# An antibody against an acidic patch on a GIY-YIG endonuclease

Let us begin with a glutamate. It sat in a helix near the end of our target, a GIY-YIG endonuclease from Orbiliaceae, with two more acidic residues close by and a proline just beyond. Facing it was an antibody Fv. The structures and binding effects I will describe were all predicted by a model, and experiments might tell a different story.

The target: MPRAKKPTVDKLVATEVPTGRTDSAIIITLSKEELQKYIDREKTYFFRINPWNQNVTKVWLYIKDPIKCITHVAVVGPLKARGDLGPLGRSNAAFNSGILNNGRHKFKAAYEVTSILKLAREMEFMHIIENRYSKPTANGNVYADKMMSDELEEVPLQIIF

The starting antibody: VH: QLQLQESGPGLVKPSETLTLTCTVSGGSISSGGAEWVWIRQPPGKGLEWIGHISYEGITNYNPSLKSRVTVSVDTSKNQFSLKLNSVAATDTALYYCARRDLSSGKRAIDIWGQGTLVTVSS VL: QSALTQPASVSGSPGQSITISCTGTSSDIGGYNKVSWYQQHPGKAPELMIYKVSNRPSGVSDRFSGSKSGNTASLTISGLQAEDEADYYCSSTNILNQQVFGGGTKLTVL

Modelled complex:
């Protein structure tokens, strides 16, 4: 029975934490439709090309056009490599095998989304730019600026799940 | 000069509902940057967080009490309230209202009421 | 949810330093810097002594200091005085915005 080759954590290189940024929280970008799929539990994993720092426990969700705000925070489980996900579902099988369509599945890291909380007040893109905080990018693992993280922590949070 | 004062009954019968109100003076619940908290302390025992609410109505509750607890806010009266259903003898405690300061990510309780003793007895 | 573990009691003589420990998990103390400490004298409401692990509110003596290593936070009181005799509680806010208290430590000044 063939099984996917399991890379070890030592073979995966985490995105480096820039000076002046926290290693405990990142910002990732989703569409509004992608966010809704996580809220509806249709999606349960964040799939990443590269893992993030092992100390990350909070994932701030920047929702791209037309919203352009950080609106939610996700709590995630530990890093999962290929072969580590449960056997059910096409997404898990594709990730585990490393095969999608006729080629290699590009995502090498997965993080289970265990909770999503909603900010009582969103952080707008213009506010991020005006304060020179860490800019969200379309596909990157962006570590939060320390002051940005402190400001986000001032906002009440509502548990979605 | 922000001050918090608990009010409500000192004696509640088993299976009934406990309702407490906290009146905030010297400041406004609507100013933001805070969560308004209920904490209790059974006689001779430690502190137990019950739940809290923001002025926008965002609540969080202790999972062990969540099925019986409701916290509400009335910004027009500058008050917030605790409702605890189906009380039992184990709910006998000193009940505090408090403010949790969110500024600079503190999430710490910097202002406490005096506390009000609630006894659950037949 | 899960309680933070504190010793039930500690004691010291005037002028000594004492340390009170508070042990939790990576989901409350280890992974987050939201540890606070409260002092409670008999018959009185608690008072905030330390927030964010090591910060003192205005008006709190610099004899009180806080620290954290791994899943354990510590409150240190130097130059122990009679008025320090009280109950001390640690607390943390977890990632789900829930508050957790330790069981409390009775400090006796001999």
């Amino acid at each position: 029975m063939p099984r996917a080759k399991k890379p070890t954590v030592d073979k995966l290189v985490a995105t480096e934490v820039p000076t002046g940024r926290t290693d405990s929280a990142i910002i990732i970008t989703l569409s509004k439709e992608e966010l809704q799929k996580y809220i509806d539990r249709e999606k349960t994993y964040f799939f990443r090309i590269n893992p993030w720092n092992q100390n990350v426990t909070k994932v701030w969700l920047y929702i791209k056009d037309p919203i352009k705000c950080i609106t939610h925070v996700a709590v995630v489980g530990p890093l999962k490599a290929r072969g580590d996900l449960g056997p059910l579902g096409r997404s898990n099988a594709a990730f585990n095998s490393g095969i999608l369509n006729n080629g290699r599945h590009k995502f090498k890291a997965a993080y289970e989304v265990t909770s999503i909380l909603k900010l009582a007040r969103e952080m707008e893109f213009m506010h991020i730019i005006e304060n020179r905080y860490s800019k969200p990018t379309a596909n990157g693992n962006v570590y939060a600026d320390k002051m940005m993280s402190d400001e986000l922590e001032e906002v009440p949070l509502q548990i979605i799940f | 000069q922000l001050q918090l004062q608990e009010s409500g009954p000192g004696l509640v019968k088993p299976s009934e509902t406990l309702t407490l109100t906290c009146t905030v003076s010297g400041g406004s619940i609507s100013s933001g940057g805070a969560e308004w908290v209920w904490i209790r302390q059974p006689p001779g025992k430690g502190l137990e967080w019950i739940g809290h609410i923001s002025y926008e109505g965002i609540t969080n509750y202790n999972p062990s009490l969540k099925s019986r607890v409701t916290v509400s806010v009335d910004t027009s009266k500058n008050q917030f309230s605790l409702k605890l259903n189906s009380v039992a003898a184990t709910d006998t405690a000193l009940y505090y209202c408090a403010r949790r300061d969110l500024s600079s990510g503190k999430r710490a309780i910097d202002i406490w009421g005096q506390g009000t003793l609630v006894t659950v007895s037949s | 949810q899960s309680a933070l573990t504190q010793p039930a009691s500690v004691s010291g003589s005037p002028g000594q330093s004492i340390t009170i420990s508070c042990t939790g998990t990576s989901s409350d103390i280890g992974g987050y810097n939201k540890v606070s400490w409260y002092q409670q004298h008999p018959g009185k409401a608690p008072e905030l002594m330390i927030y964010k692990v090591s910060n003192r509110p205005s008006g709190v003596s610099d004899r009180f200091s806080g620290s954290k290593s791994g899943n354990t936070a510590s409150l240190t009181i130097s130059g122990l005085q009679a008025e320090d005799e009280a109950d001390y509680y640690c607390s943390s806010t977890n990632i789900l915005n829930q508050q957790v208290f330790g069981g409390g430590t009775k400090l006796t000044v001999l």

I number residues sequentially along each chain, without an antibody numbering scheme. Our glutamate was target Glu153, and its companions were Asp150, Glu154 and Pro156.

## Around the target's glutamates and Val75

The first mutant, heavy-chain Leu102Phe, was a far poorer predicted binder than the start. In CDR-H3, the leucine had rested against target Glu154 and Pro156. With phenylalanine the antibody could not be placed reliably, perhaps because the rigid ring needed more room.

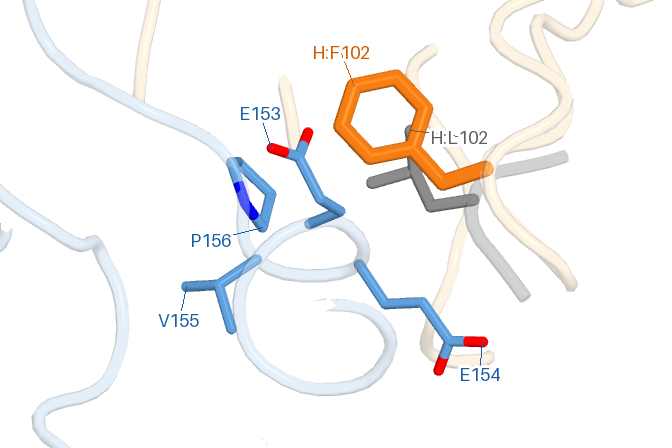
Heavy-chain Leu102Phe, with the old side chain gray, the new one orange, and target Glu153, Glu154, Val155 and Pro156 blue. Only one of the repeated predictions is pictured each time, with dashes for its possible hydrogen bonds; the discussion ignores those that don't recur across predictions.

With light-chain Asn33Asp, the modelled interface improved. This CDR-L1 asparagine had made no lasting contact. Aspartate put a negative charge near target Glu153, which also lost its salt bridge to heavy-chain Arg107. Both changes looked unfavorable, so the contacts did not explain the gain, but this mutant became the current lead.

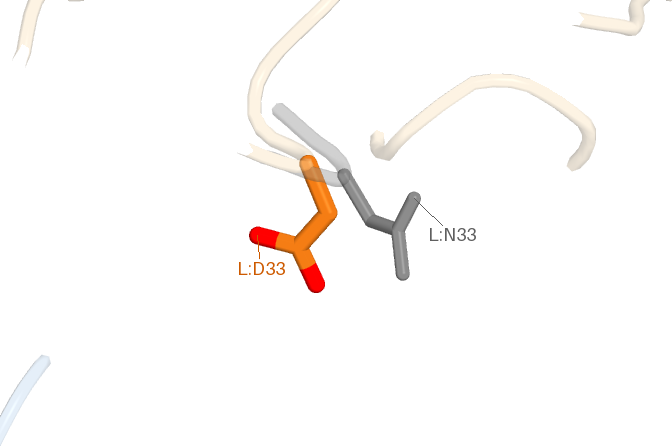
Light-chain Asn33Asp, with no target residue near enough to be drawn.

Light-chain Ile95Trp came out far behind the current lead in the prediction. The CDR-L3 isoleucine had made a hydrophobic contact with target Val75, whereas tryptophan left the binding arrangement uncertain. Its double ring was probably too large for the spot.

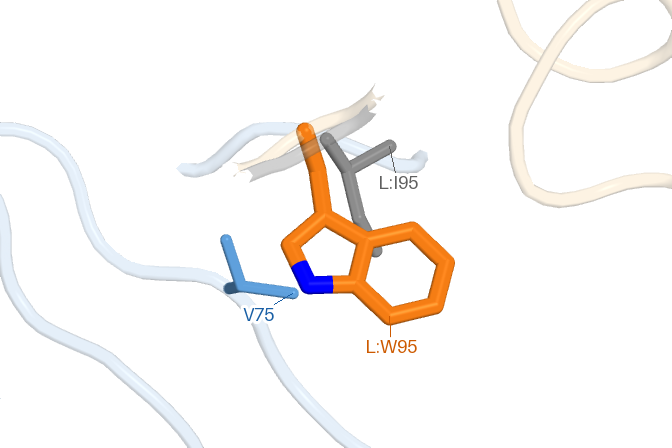
Light-chain Ile95Trp beside target Val75.

## The heavy chain along the target's helix and strand

Heavy-chain Asn60Gln was a poorer predicted binder. Glutamine kept this CDR-H2 position's hydrogen bond to the backbone of target Leu157 and added packing against Ile159. The contacts offered no clear reason for the setback, a reminder that touching more of the target need not help.

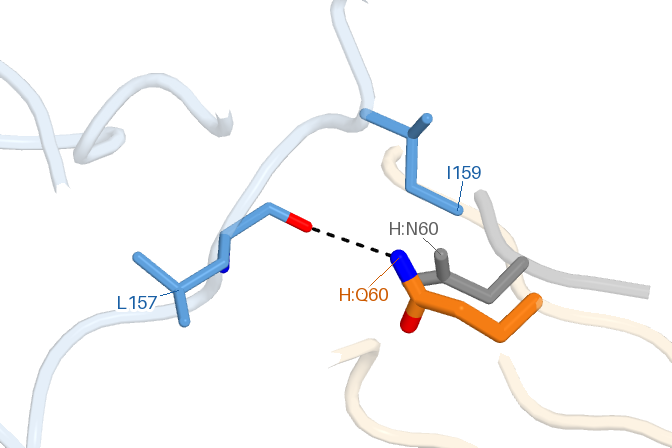
Heavy-chain Asn60Gln with target Leu157 and Ile159.

The modelled interface also deteriorated with heavy-chain Ser104Asn, in CDR-H3. Both residues hydrogen-bonded to target Glu154 through their own backbone, so that bond could not account for the difference. The larger amide may have been harder to accommodate beside the helix.

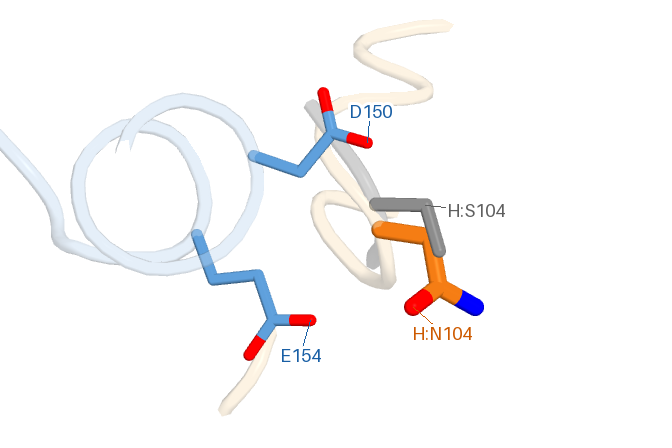
Heavy-chain Ser104Asn with target Asp150 and Glu154.

Heavy-chain Glu35Tyr fell far behind in the prediction. The CDR-H1 glutamate had only grazed target Pro156 and Leu157, yet tyrosine gave no dependable model of the complex. An aromatic ring at the base of this loop may have disturbed the loops around it.

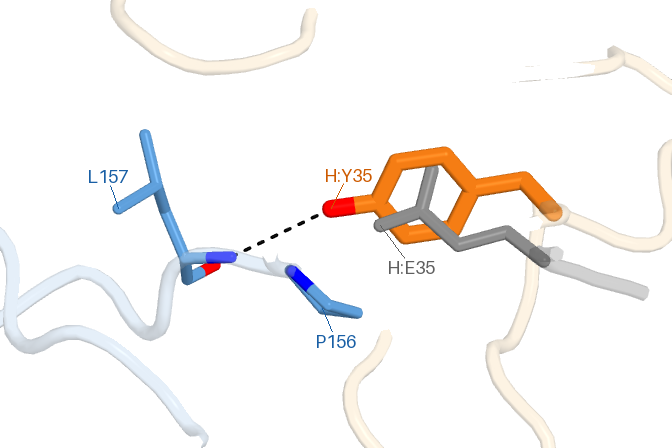
Heavy-chain Glu35Tyr near target Pro156 and Leu157.

Heavy-chain Ser104Pro was a much poorer predicted binder. Where serine had made its backbone hydrogen bond to target Glu154, proline left the antibody without a convincing placement. Proline lacks a backbone amide hydrogen and restricts loop shape, and either property could have mattered.

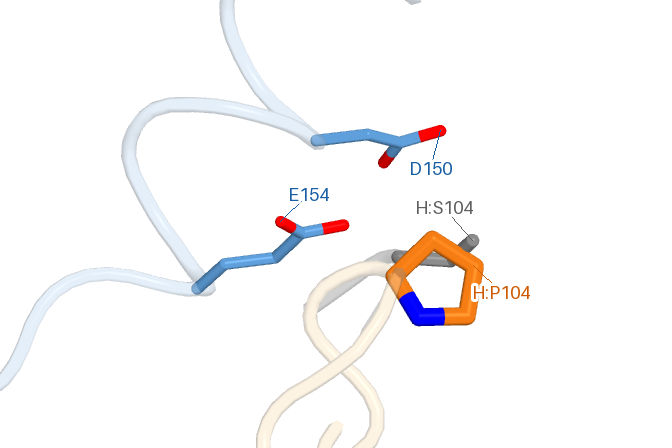
Heavy-chain Ser104Pro beside target Asp150 and Glu154.

## The light-chain loops and CDR-H3

Light-chain Ser27Tyr came out ahead in the prediction. Neither residue at this CDR-L1 position touched the target steadily, but the surroundings of target Glu153 changed. It regained its salt bridge to heavy-chain Arg107, and light-chain Tyr32 now packed against it and hydrogen-bonded to it. It also lost its close approach to light-chain Asp33 and a salt bridge to light-chain Lys34. The benefit was presumably indirect, through a shift in the loop. This swap joined Asn33Asp in the current lead.

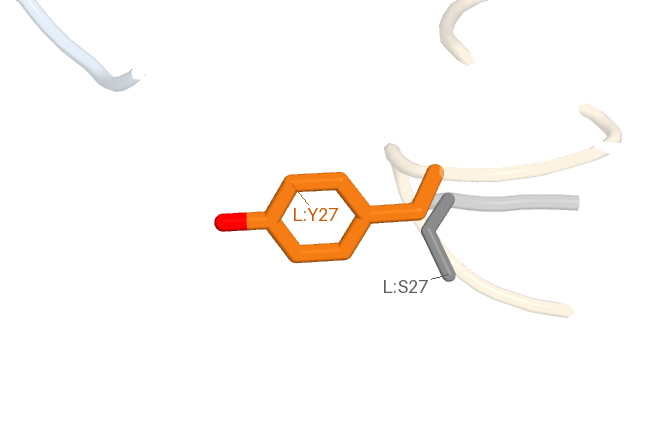
Light-chain Ser27Tyr, with no target residue within drawing distance.

With heavy-chain Ser104Tyr, the modelled interface deteriorated sharply, although the backbone hydrogen bond to target Glu154 survived. Asparagine, proline and tyrosine had now all lost to serine, which suggested a need for a small residue that left the backbone unconstrained.

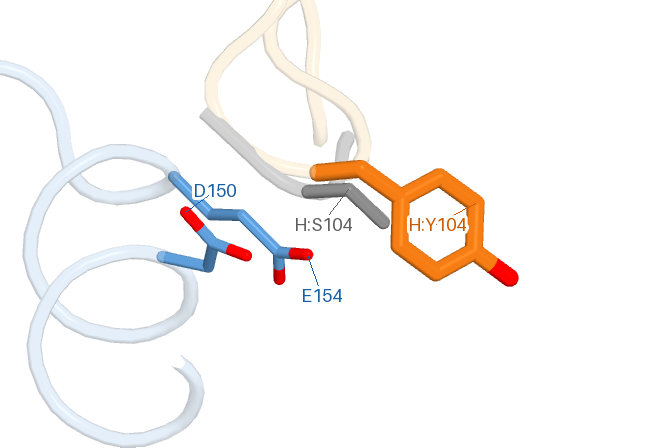
Heavy-chain Ser104Tyr with target Asp150 and Glu154.

Light-chain Leu96Ile came out about level in the prediction and was not kept. Both isomers merely brushed target Val75, Ser115, Leu117 and Ile159 from CDR-L3. So loose a contact apparently cared little where the side chain branched.

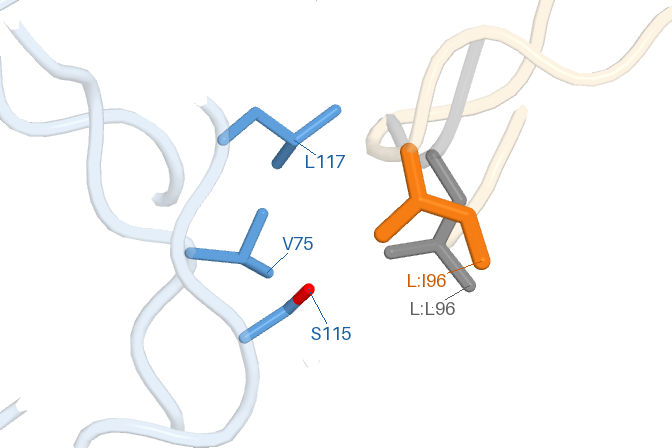
Light-chain Leu96Ile near target Val75, Ser115 and Leu117.

Heavy-chain Arg107Asn made a far poorer predicted binder. The CDR-H3 arginine had lain against target Glu153, paired with its charge, and hydrogen-bonded to the backbone of both Glu153 and Val155. Asparagine scarcely reached Glu153, and light-chain Tyr32 lost its hydrogen bonds to target Lys58 and Glu153. A short, neutral amide seemed unable to replace arginine's reach and charge.

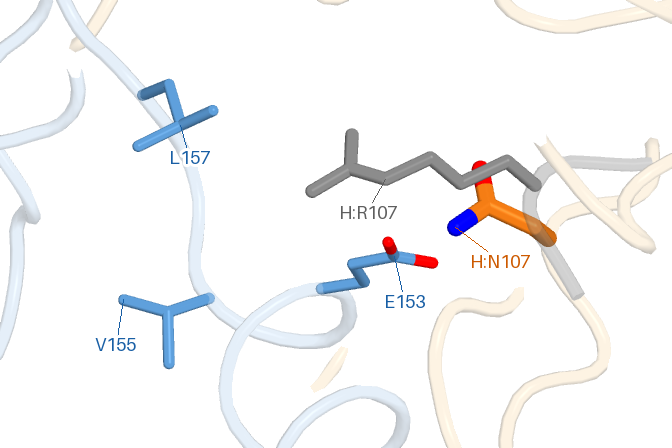
Heavy-chain Arg107Asn with target Glu153, Val155 and Leu157.

Heavy-chain Leu102Gly likewise came out far behind in the prediction. Leucine's packing against target Glu154 and Pro156 dwindled to a faint touch on Glu154, while light-chain Tyr32 lost the same hydrogen bonds and its packing against target Glu153. Taken with phenylalanine, this suggested a space that needed filling by a side chain of about leucine's size and shape.

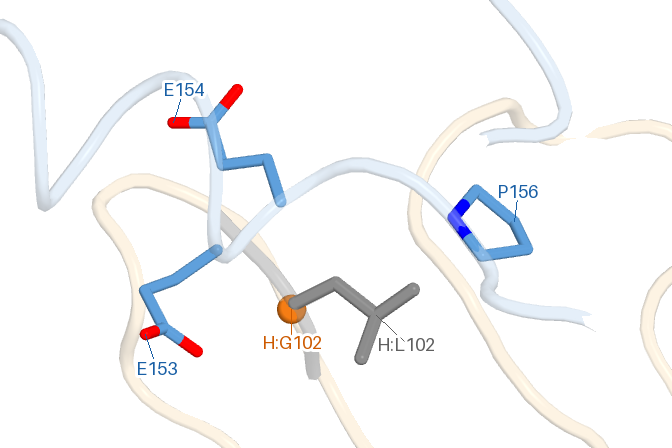
Heavy-chain Leu102Gly with target Glu153, Glu154 and Pro156.

## The target's acidic helix and its flanks at Arg121 and Lys58

Heavy-chain Gly33Tyr improved the modelled interface. Glycine had offered no stable contact from CDR-H1, whereas tyrosine lay against target Glu154, and the backbone of neighboring heavy-chain Gly32 gained a hydrogen bond to target Arg121. The ring probably filled unused space and may have steadied the loop. The swap was carried into the current lead.

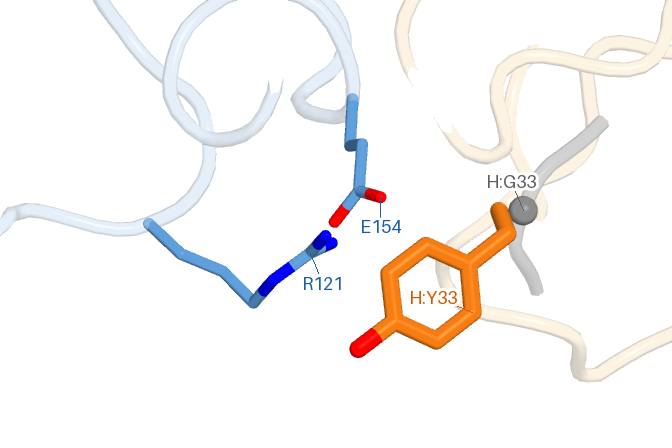
Heavy-chain Gly33Tyr with target Arg121 and Glu154.

Light-chain Ile95Val was a better predicted binder and became the current lead in turn. Although one carbon smaller, valine kept the contact with target Val75 and added one with Lys58. Light-chain Tyr27 also gained a hydrogen bond to the backbone of target Val76. Less bulk may have let the light chain settle closer, which would fit the result with tryptophan.

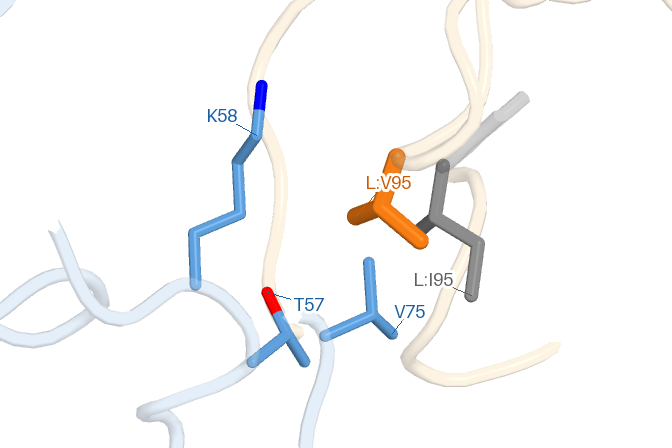
Light-chain Ile95Val with target Thr57, Lys58 and Val75.

With heavy-chain Arg107Ile, the modelled interface deteriorated greatly. Arginine's salt bridge and hydrogen bonds gave way to a glancing contact with target Glu153. Heavy-chain Gly105 lost its backbone bond to target Asp150, light-chain Gly31 its bond to target Thr57, and light-chain Tyr27 its packing against target Val75. Like asparagine, isoleucine lacked length and positive charge, and the effect appeared to spread across both chains.

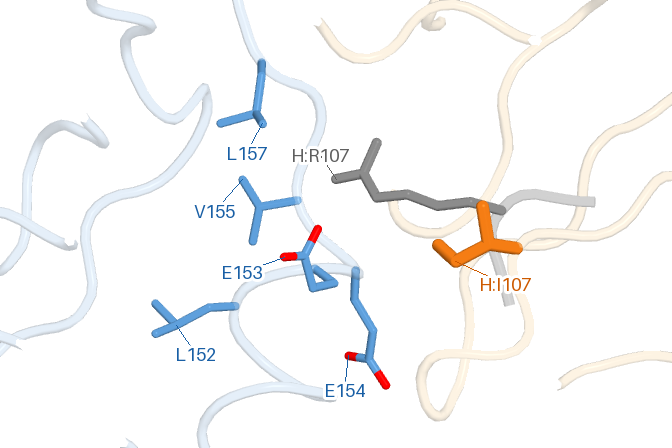
Heavy-chain Arg107Ile among target Leu152, Glu153, Glu154, Val155 and Leu157.

## The whole interface

The best design combined heavy-chain Gly33Tyr with light-chain Ser27Tyr/Asn33Asp/Ile95Val. It was a far better predicted binder than the start, with a confidently modelled interface.

Its sequence: VH: QLQLQESGPGLVKPSETLTLTCTVSGGSISSGYAEWVWIRQPPGKGLEWIGHISYEGITNYNPSLKSRVTVSVDTSKNQFSLKLNSVAATDTALYYCARRDLSSGKRAIDIWGQGTLVTVSS VL: QSALTQPASVSGSPGQSITISCTGTSYDIGGYDKVSWYQQHPGKAPELMIYKVSNRPSGVSDRFSGSKSGNTASLTISGLQAEDEADYYCSSTNVLNQQVFGGGTKLTVL

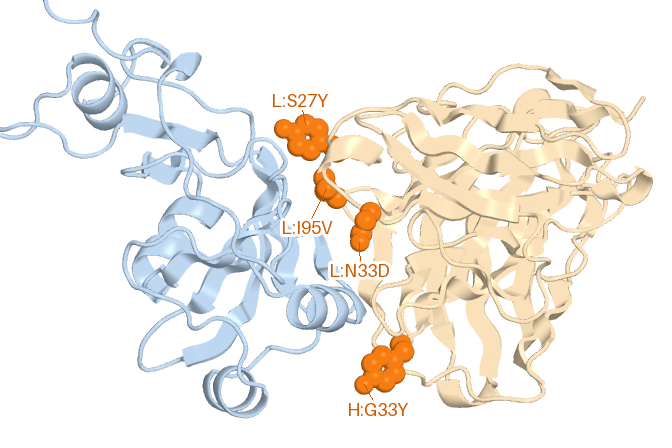
The final complex, with the target pale blue, the antibody pale orange, and side chains that differ from the start as orange spheres.

So what did this target want? At the acidic helix, the predictions favored a long, positive arginine at heavy-chain 107, engaging target Glu153 and the nearby backbone, with light-chain Tyr32 alongside. Around target Glu154 and Pro156, they favored a medium-sized leucine at heavy-chain 102, a small serine at 104 and an aromatic tyrosine at 33. Along the following strand, they preferred asparagine to glutamine at heavy-chain 60.

On the light chain, they favored a compact valine at 95 against target Lys58 and Val75, and a tyrosine at 27, which in the final model reached target Thr57, Val75 and Val76. Aspartate at light-chain 33 was preferred for reasons that remained unclear.

The predictions argued against large rings at heavy-chain 35, 102 and 104 or light-chain 95, against proline or asparagine at heavy-chain 104, and against giving up the side chains of heavy-chain Leu102 and Arg107.